# Shaping an antibody against a DUF721 protein

A single tryptophan stands out at this site, on a mostly helical surface that mixes hydrophobic side chains with charged ones. The target is a DUF721 domain-containing protein from Candidatus Marinimicrobia, and the binder is an antibody Fv.

Target: MMKSIKGPLTALLTRLTGPRALIEHEAFHKWREVVGEKIAAVTEPEKIVSGVLYVRVRDHVWRNELMMMSGELVERYRSLMGETVVKKIKFI

Starting design: VH: EVQLVESGGGLVQPGGSLRLSCAASGFSLSNIDMSWVRQAPGKGLEWVASITQRLGTTDYADSVKGRFTISADTSKNTAYLQMNSLRAEDTAVYYCARDRPFTNIFDLWGQGTLVTVSS VL: DIQMTQSPSSLSASVGDRVTITCRASQDILFYLAWYQQKPGKAPKLLIYSAKFLYSGVPSRFSGSGSGTDFTLTISSLQPEDFATYYCQQDKRYPLTFGQGTKVEIK

Backbone model:
């Protein structure tokens, strides 16, 4: 009978990397939920560094519009996650 | 000034066809998402169709799928709604609307055009 | 499909009254909620987007609140030009859906 090892592994990773890494991992993967399908379809989150979420934009013509929305998008992250994990969004 | 103007409404028999036009002025439809929303007399608002030009996709309400086709011609700065196999329940004022960038929230509306489907 | 239910269906109010209209979604729509105003014979106008953000040119007496499934539009001091029908609309996913509308009438 095989048993899952997900629980013990998750606990170990939390001890080794800290709870911030798990929160940032969650924020990174909630991109589509936070920004909606239209933005998600033309963007790809790349990394989070010190609360700054770097997001690649597939077509440069959209970058300026997305930058103008970034304050709203940060507020959406705050509303969804209850804490400021994503402090700023930069579109690259 | 920025505006949308619908045209092409009228009286049509059940089973008939009609093409609505939505002419934009004061801005270009290039890469602008557009929608049609209808309102039956004395009733509320009902979303009909959307064209997401930035993604090259279209979406329809179940009540009109297979019968209606939304399109846009950027060279004419006009969006269209082709309505086939019309039914009495399609009777409504049809509004075209501009979707706010990257949303399905409508920040600009035309004045509407009435479509009446009756024998 | 996500059903949007507005309450009340209609209300009577006087100029200067505080008016509150509610909108409930059948599923969690986070903040994907807009409010529109429509006067007879006219197209709707956008008031509030993303649940709480005031659209450009909309008077500050209008405000939106809520998230998830329960949302509120508030008019802090009703003006003569505010007698209209108000609709909520979700844009979380297709099909896009509106509430049934709330008619605000003069008392």
């Amino acid at each position: 009978m095989m048993k899952s090892i997900k629980g013990p592994l998750t606990a170990l990773l939390t001890r080794l990397t800290g709870p911030r890494a798990l929160i940032e991992h969650e924020a990174f993967h909630k991109w589509r939920e936070v920004v909606g399908e239209k933005i998600a379809a033309v963007t790809e989150p790349e990394k989070i560094v010190s609360g700054v979420l770097y997001v690649r934009v597939r077509d440069h013509v959209w970058r300026n519009e997305l930058m103008m929305m970034s304050g709203e998008l940060v507020e959406r992250y705050r509303s969804l996650m209850g804490e400021t994990v994503v402090k700023k969004i930069k579109f690259i | 000034e920025v505006q949308l103007v619908e045209s092409g409404g009228g009286l049509v028999q059940p089973g008939g066809s009609l093409r609505l036009s939505c002419a934009a002025s004061g801005f270009s439809l290039s890469n602008i998402d557009m929608s049609w929303v209808r309102q039956a007399p004395g009733k509320g608002l009902e979303w009909v169709a959307s064209i997401t030009q930035r993604l090259g996709t279209t979406d329809y309400a179940d009540s009109v799928k297979g019968r209606f086709t939304i399109s846009a011609d950027t060279s004419k700065n006009t969006a269209y709604l082709q309505m086939n196999s019309l039914r009495a329940e399609d009777t409504a004022v049809y509004y075209c609307a501009r979707d706010r960038p990257f949303t399905n929230i409508f920040d600009l509306w035309g004045q509407g055009t009435l479509v009446t489907v009756s024998s | 499909d996500i059903q949007m239910t507005q309450s009340p269906s209609s209300l009577s109010a006087s100029v200067g009254d505080r008016v509150t209209i509610t909108c409930r979604a059948s599923q969690d729509i986070l903040f994907y909620l807009a409010w529109y105003q429509q006067k007879p014979g006219k197209a709707p106008k956008l008031l509030i987007y993303s649940a709480k953000f005031l659209y450009s040119g909309v008077p500050s007496r209008f405000s939106g609140s809520g998230s998830g499934t329960d949302f509120t539009l508030t008019i802090s001091s009703l003006q003569p030009e505010d007698f209209a029908t108000y609709y909520c609309q979700q844009d979380k996913r297709y099909p896009l859906t509106f509430g049934q509308g709330t008619k605000v009438e003069i008392k």

All structures and outcomes here come from computer prediction, so real binding may differ. Numbering runs sequentially along each chain. HC and LC mark the antibody's heavy and light chains, and residues without a prefix belong to the target. Each design modifies the running best, initially the starting design.

## 1. HC D33Y + P101L + F102Q

HC Asp33 forms a salt bridge with Lys38, and HC Pro101 touches Glu65. HC Phe102, in CDR-H3, covers a largely hydrophobic patch including Ile39, Trp62, Leu66 and Met69.

Predicted binding is far weaker, with no reliable pose. Losing the bridge and putting polar glutamine on that patch are both plausible causes.

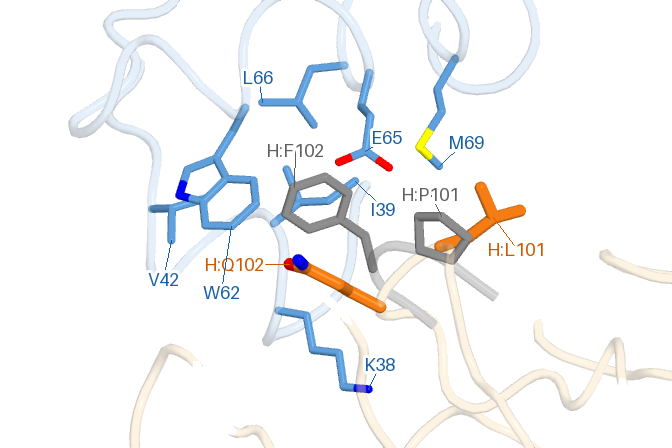
HC F102Q and P101L on the earlier pose near Ile39, Trp62 and Glu65, with old side chains gray, new ones orange and target residues blue. These views use one predicted model apiece and draw its polar contacts as dashes; the text counts only contacts that most of the models share.

## 2. HC D99S + F102L + LC Y49H

HC Asp99 makes another salt bridge to Lys38, HC Phe102 covers the hydrophobic patch, and framework residue LC Tyr49 rests against Glu72.

Predicted binding is about unchanged, and the running best stays. HC Leu102 keeps much of the patch, while HC Ser99 and LC His49 only graze their partners. HC Asn104 gains a hydrogen bond to Lys38, and HC Arg54 loses its bridge to Glu65. Gains and losses may cancel.

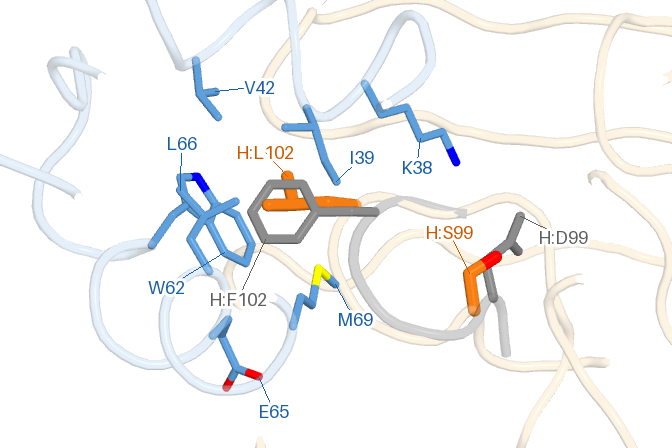
HC F102L and D99S near Lys38, Ile39, Trp62 and Leu66.

## 3. HC R54P + LC L30R + F31S

HC Arg54, in CDR-H2, lies against Trp62 and pairs with Glu65. In CDR-L1, LC Leu30 touches Glu33, and LC Phe31 meets Val34 and Arg76.

The design is predicted to bind much worse, and its placement is uncertain. Proline may distort its loop, while the light chain gives up hydrophobic surface.

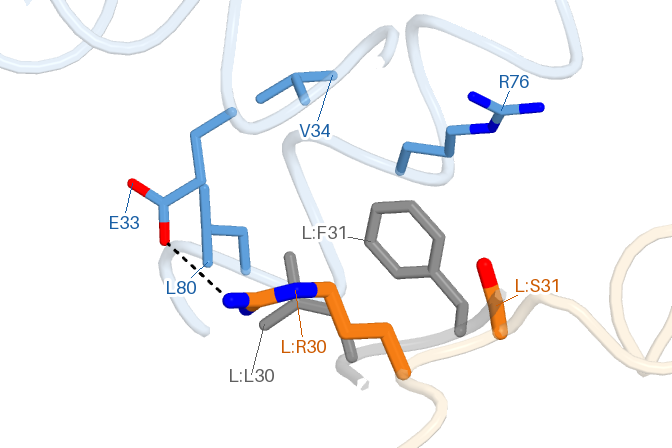
LC F31S and L30R beside Glu33, Val34, Arg76 and Leu80.

## 4. HC R54E + T103Q + N104G

HC Arg54 contacts Trp62 and Glu65, HC Thr103 hydrogen-bonds to Lys38 through its backbone, and HC Asn104 brushes Lys38.

Predicted binding weakens. HC Gln103 keeps the backbone bond and adds a hydrogen bond to Glu72. HC Glu54 touches Lys38 and Trp62 but cannot pair with Glu65, so an acid may be poorly suited here.

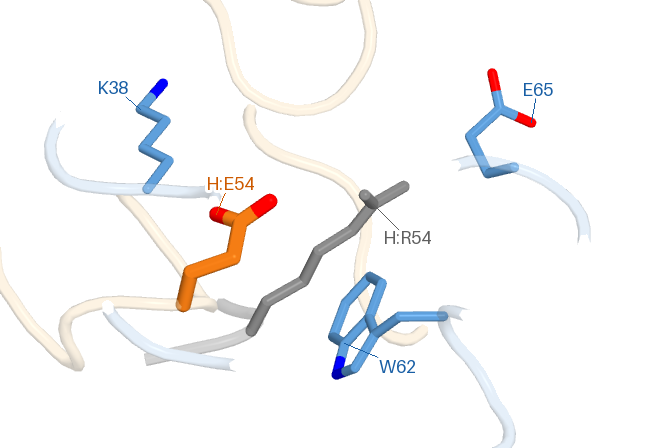
HC R54E with Lys38, Trp62 and Glu65.

## 5. HC N31G + LC F31V + F53E

HC Asn31 grazes Trp62, LC Phe31 meets Val34 and Arg76, and LC Phe53 lies across Glu72 and Glu75.

Predicted binding is far weaker, and no dependable pose emerges. Placing an acid beside two glutamates is one suspect, and valine may be too short at LC 31.

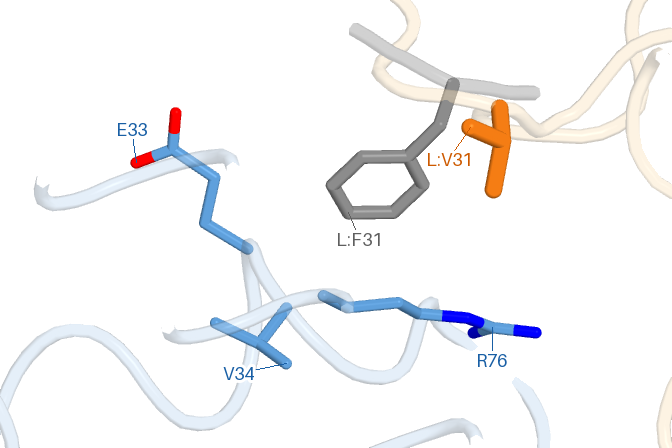
LC F31V near Glu33, Val34 and Arg76.

## 6. HC R54K + N104D + LC F31Y

HC Arg54 bridges to Glu65, HC Asn104 sits at the fringe of Lys38, and LC Phe31 contacts Val34 and Arg76.

This combination is predicted to bind worse. HC Asp104 gains a salt bridge to Lys38, and LC Tyr31 hydrogen-bonds to the Val34 backbone. However, HC Lys54 misses Glu65, and LC Leu30 leaves Glu33. The new polar bonds apparently fail to compensate.

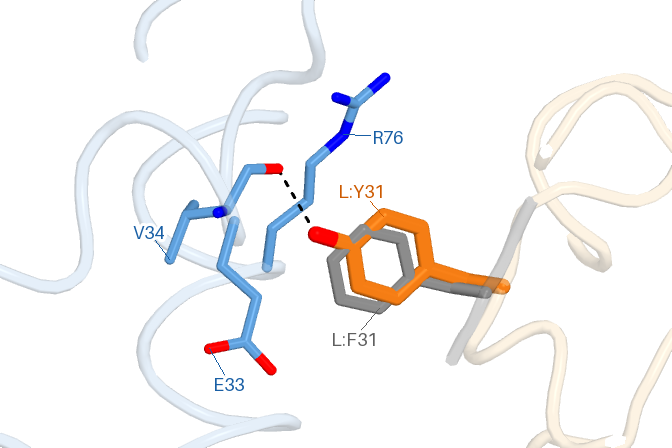
LC F31Y beside Glu33, Val34 and Arg76.

## 7. HC R54I + D99I + LC Y32F

HC Arg54 and HC Asp99 form salt bridges with Glu65 and Lys38, respectively. LC Tyr32 hydrogen-bonds to the backbone of Glu33, Val34 and Gly36.

Predicted binding is stronger, making this the running best. All those polar links disappear. HC Ile54 nestles against Val42 and Trp62, LC Phe32 stays on Gly36, and HC Ile99 scarcely reaches Lys38, which gains a hydrogen bond from HC Asn104. Polar groups must shed water to bind, so nonpolar contact may be the better bargain, though no single mutation can take the credit.

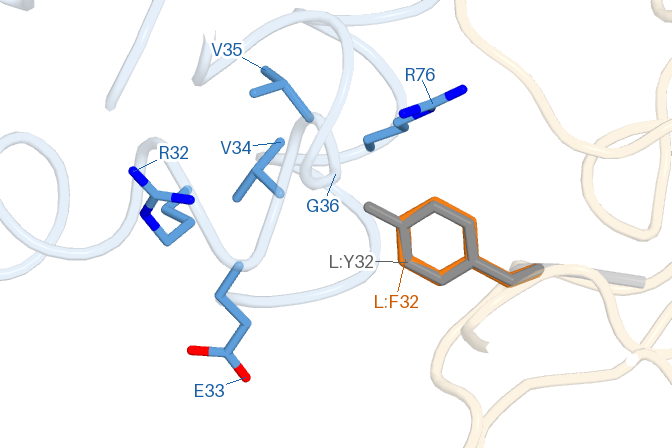
LC Y32F beside the target stretch from Arg32 to Gly36, and Arg76.

## 8. HC F102L

HC Phe102 spans the hydrophobic patch and also reaches Lys38 and Glu65.

With this mutation alone, the design is predicted to bind better and becomes the running best. HC Leu102 concentrates on Ile39, Trp62 and Leu66, while LC Phe32 picks up Val35. The smaller side chain probably fits more comfortably, despite touching less.

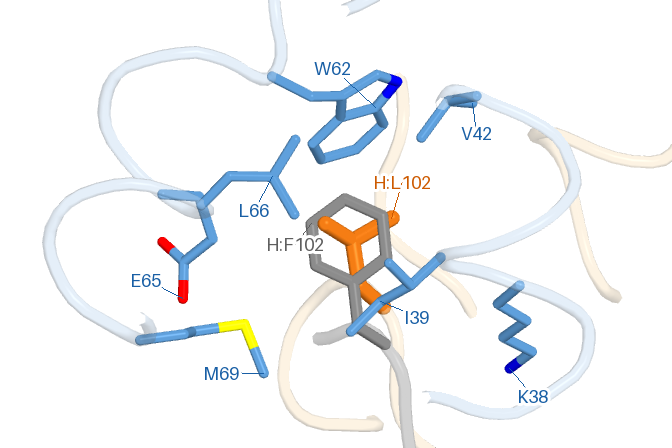
HC F102L among Ile39, Trp62, Leu66 and Met69.

## 9. HC I32V + I105V + LC F31L

Neither heavy-chain isoleucine contacts the target consistently. LC Phe31 sits against Val34 and Arg76.

Predicted binding strengthens, and all three mutations join the running best. LC Leu31 now touches Glu75, Arg76 and Ser79, while LC Phe32 gains Val34 and Arg76. Leucine may make room for its neighbor, although the valines, still without steady target contact, could help indirectly.

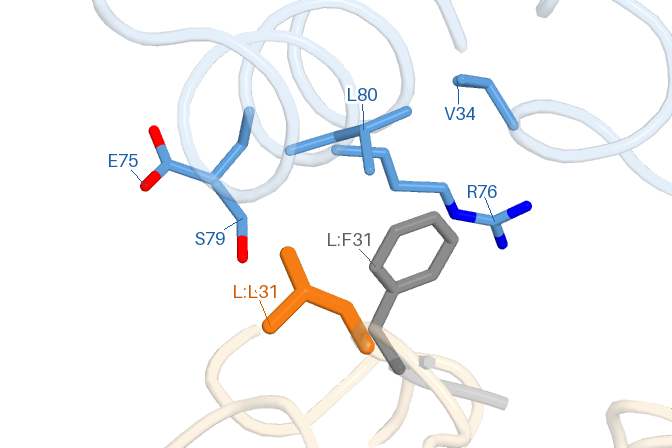
LC F31L with Val34, Glu75, Arg76 and Ser79.

## 10. HC D33Y + L55Y + LC K52R

HC Asp33 pairs with Lys38, HC Leu55 touches Glu37, and LC Lys52 pairs with Glu75.

The result is much weaker predicted binding. HC Tyr33 lies against Lys38 and Trp62, HC Tyr55 hydrogen-bonds to Asp59 and Trp62, and LC Arg52 bonds to Ser79. Both salt bridges vanish, and HC Thr52 and HC Ile54 lose Lys38. Disrupting the lysine's surroundings is a likely cost.

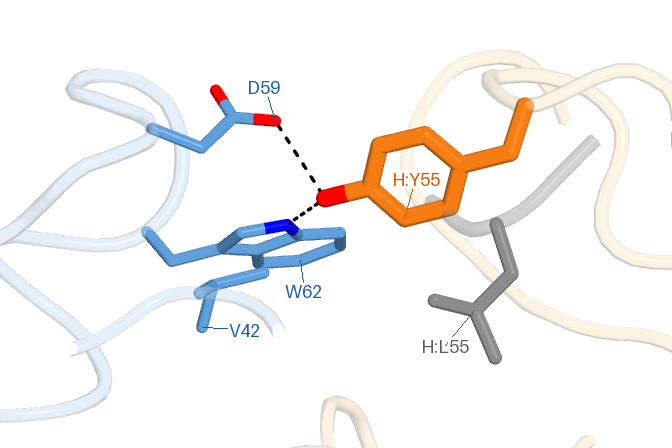
HC L55Y near Val42, Asp59 and Trp62, with the old binder laid onto the new pose.

## 11. HC L55Y + R100P + LC L30E

HC Leu55 touches Glu37, HC Arg100 forms a salt bridge with Glu72, and LC Leu30 rests on Glu33.

This design is predicted to bind worse. HC Tyr55 finds Ala41 and Val42, but HC Pro100 has no lasting target contact, and LC Glu30 sits close to Glu33. A lost attraction and a new repulsion could explain the decline.

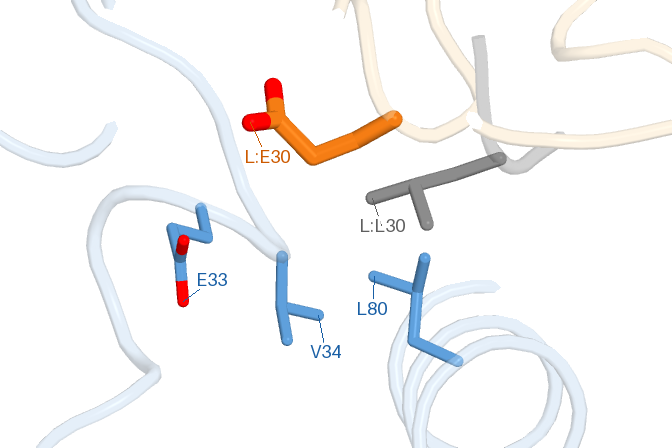
LC L30E near Glu33, Val34 and Leu80.

## 12. LC S50F

LC Ser50, in CDR-L2, hydrogen-bonds to Glu72 and Arg76.

Predicted binding falls sharply. LC Phe50 presses against Met69, Glu72 and Arg76 without either hydrogen bond, and HC Arg100 loses its bridge to Glu72. The ring seems to crowd a polar network that serine fits.

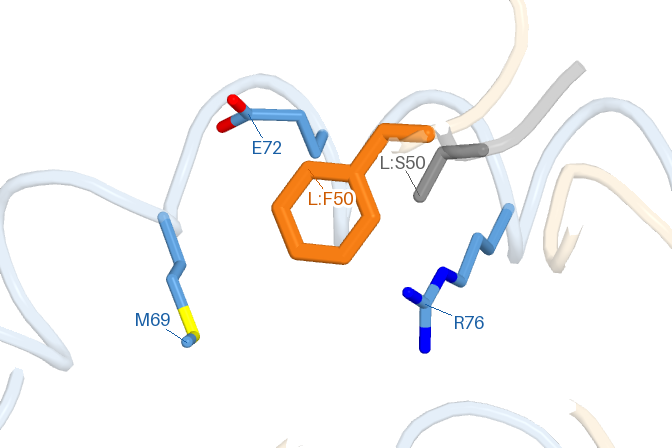
LC S50F with Met69, Glu72 and Arg76.

## 13. HC I99D + LC L31F + F32Y

These mutations restore starting residues. HC Ile99 skims Lys38, LC Leu31 touches Glu75, Arg76 and Ser79, and LC Phe32 covers Val34 through Gly36, plus Arg76.

Predicted binding is weaker. The Lys38 salt bridge and the tyrosine's hydrogen bonds return, and LC Phe31 goes back to Val34 and Arg76. Together, they appear to be worth less than the packing they replace.

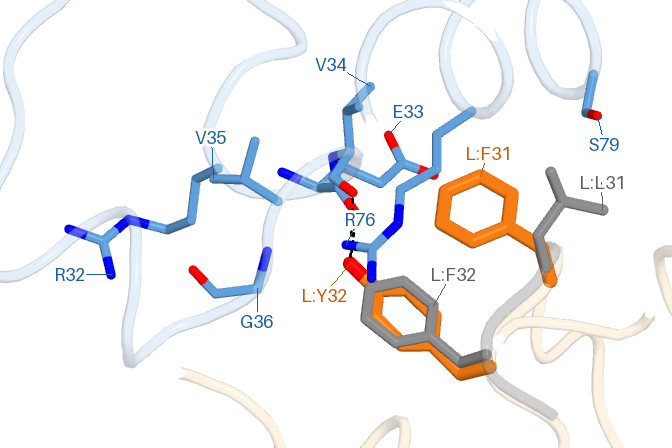
LC F32Y and L31F near Val34, Gly36, Arg76 and Ser79.

## 14. HC N31T + L102R + T103A

HC Asn31 touches Trp62, HC Leu102 occupies the hydrophobic patch, and HC Thr103 bonds to Lys38 through its backbone.

The design is predicted to bind far worse, without a trustworthy pose. Burying arginine's charge in the patch is the likeliest problem, though it is not tested alone.

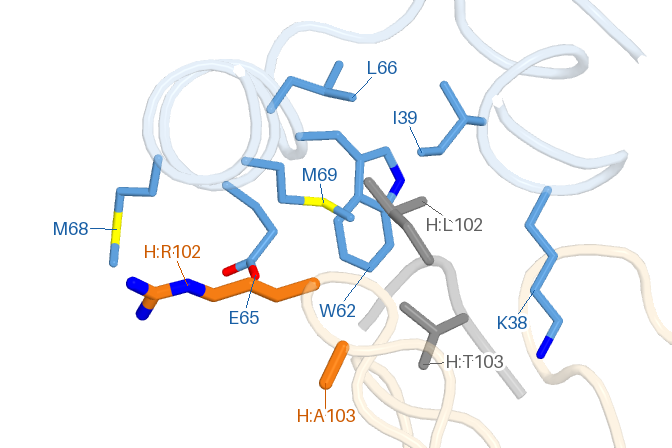
HC L102R and T103A on the earlier pose near Lys38, Ile39, Trp62 and Leu66.

## 15. HC I99N + T103K + LC S50G

HC Ile99 grazes Lys38, HC Thr103 makes its backbone bond, and LC Ser50 links Glu72 and Arg76.

Predicted binding weakens. HC Asn99 barely reaches Lys38. HC Lys103 keeps the backbone bond and pairs with Glu72, but sits near positive Arg76, while HC Arg100 loses its bridge. LC Gly50 lacks serine's hydrogen bonds. Disturbing this network is probably costly.

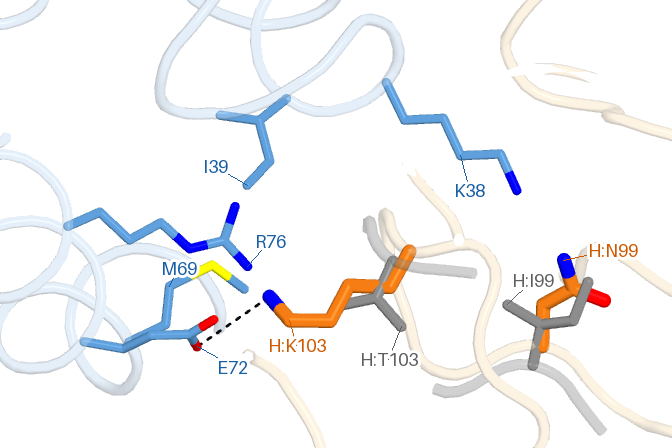
HC T103K and I99N near Lys38, Glu72 and Arg76.

## What this target wants

Design 9 is the overall best, predicted to bind far better than the start, with a confidently modelled interface. It carries HC I32V + R54I + D99I + F102L + I105V and LC F31L + Y32F.

Final design: VH: EVQLVESGGGLVQPGGSLRLSCAASGFSLSNVDMSWVRQAPGKGLEWVASITQILGTTDYADSVKGRFTISADTSKNTAYLQMNSLRAEDTAVYYCARIRPLTNVFDLWGQGTLVTVSS VL: DIQMTQSPSSLSASVGDRVTITCRASQDILLFLAWYQQKPGKAPKLLIYSAKFLYSGVPSRFSGSGSGTDFTLTISSLQPEDFATYYCQQDKRYPLTFGQGTKVEIK

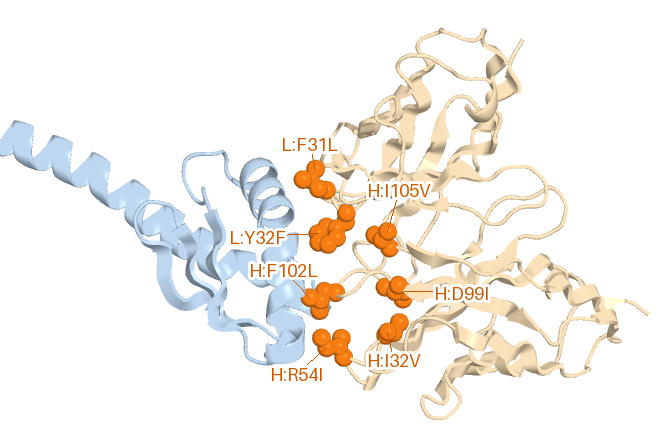
The final complex, with the target pale blue, the binder pale orange and side chains that differ from the start as orange spheres.

The predictions favor moderately sized hydrophobic side chains around Trp62: leucine at HC 102, against Ile39, Leu66 and Met69, and isoleucine at HC 54, against Val42. They also favor LC Leu31 and LC Phe32 covering the surface between Val34 and Arg76.

The preferred polar contacts are selective. Lys38 is held by HC Asp33, HC Asn104 and the HC Thr103 backbone, and seems not to need an acid at HC 99. Glu72 pairs with HC Arg100, Glu75 pairs with LC Lys52, and small, polar LC Ser50 links Glu72 to Arg76.

The clearest thing to avoid is a bulky ring at LC 50. With less certainty, since these mutations come in groups, the predictions also disfavor polar or charged residues at HC 102, tyrosine at HC 33, and acids facing the target's glutamates.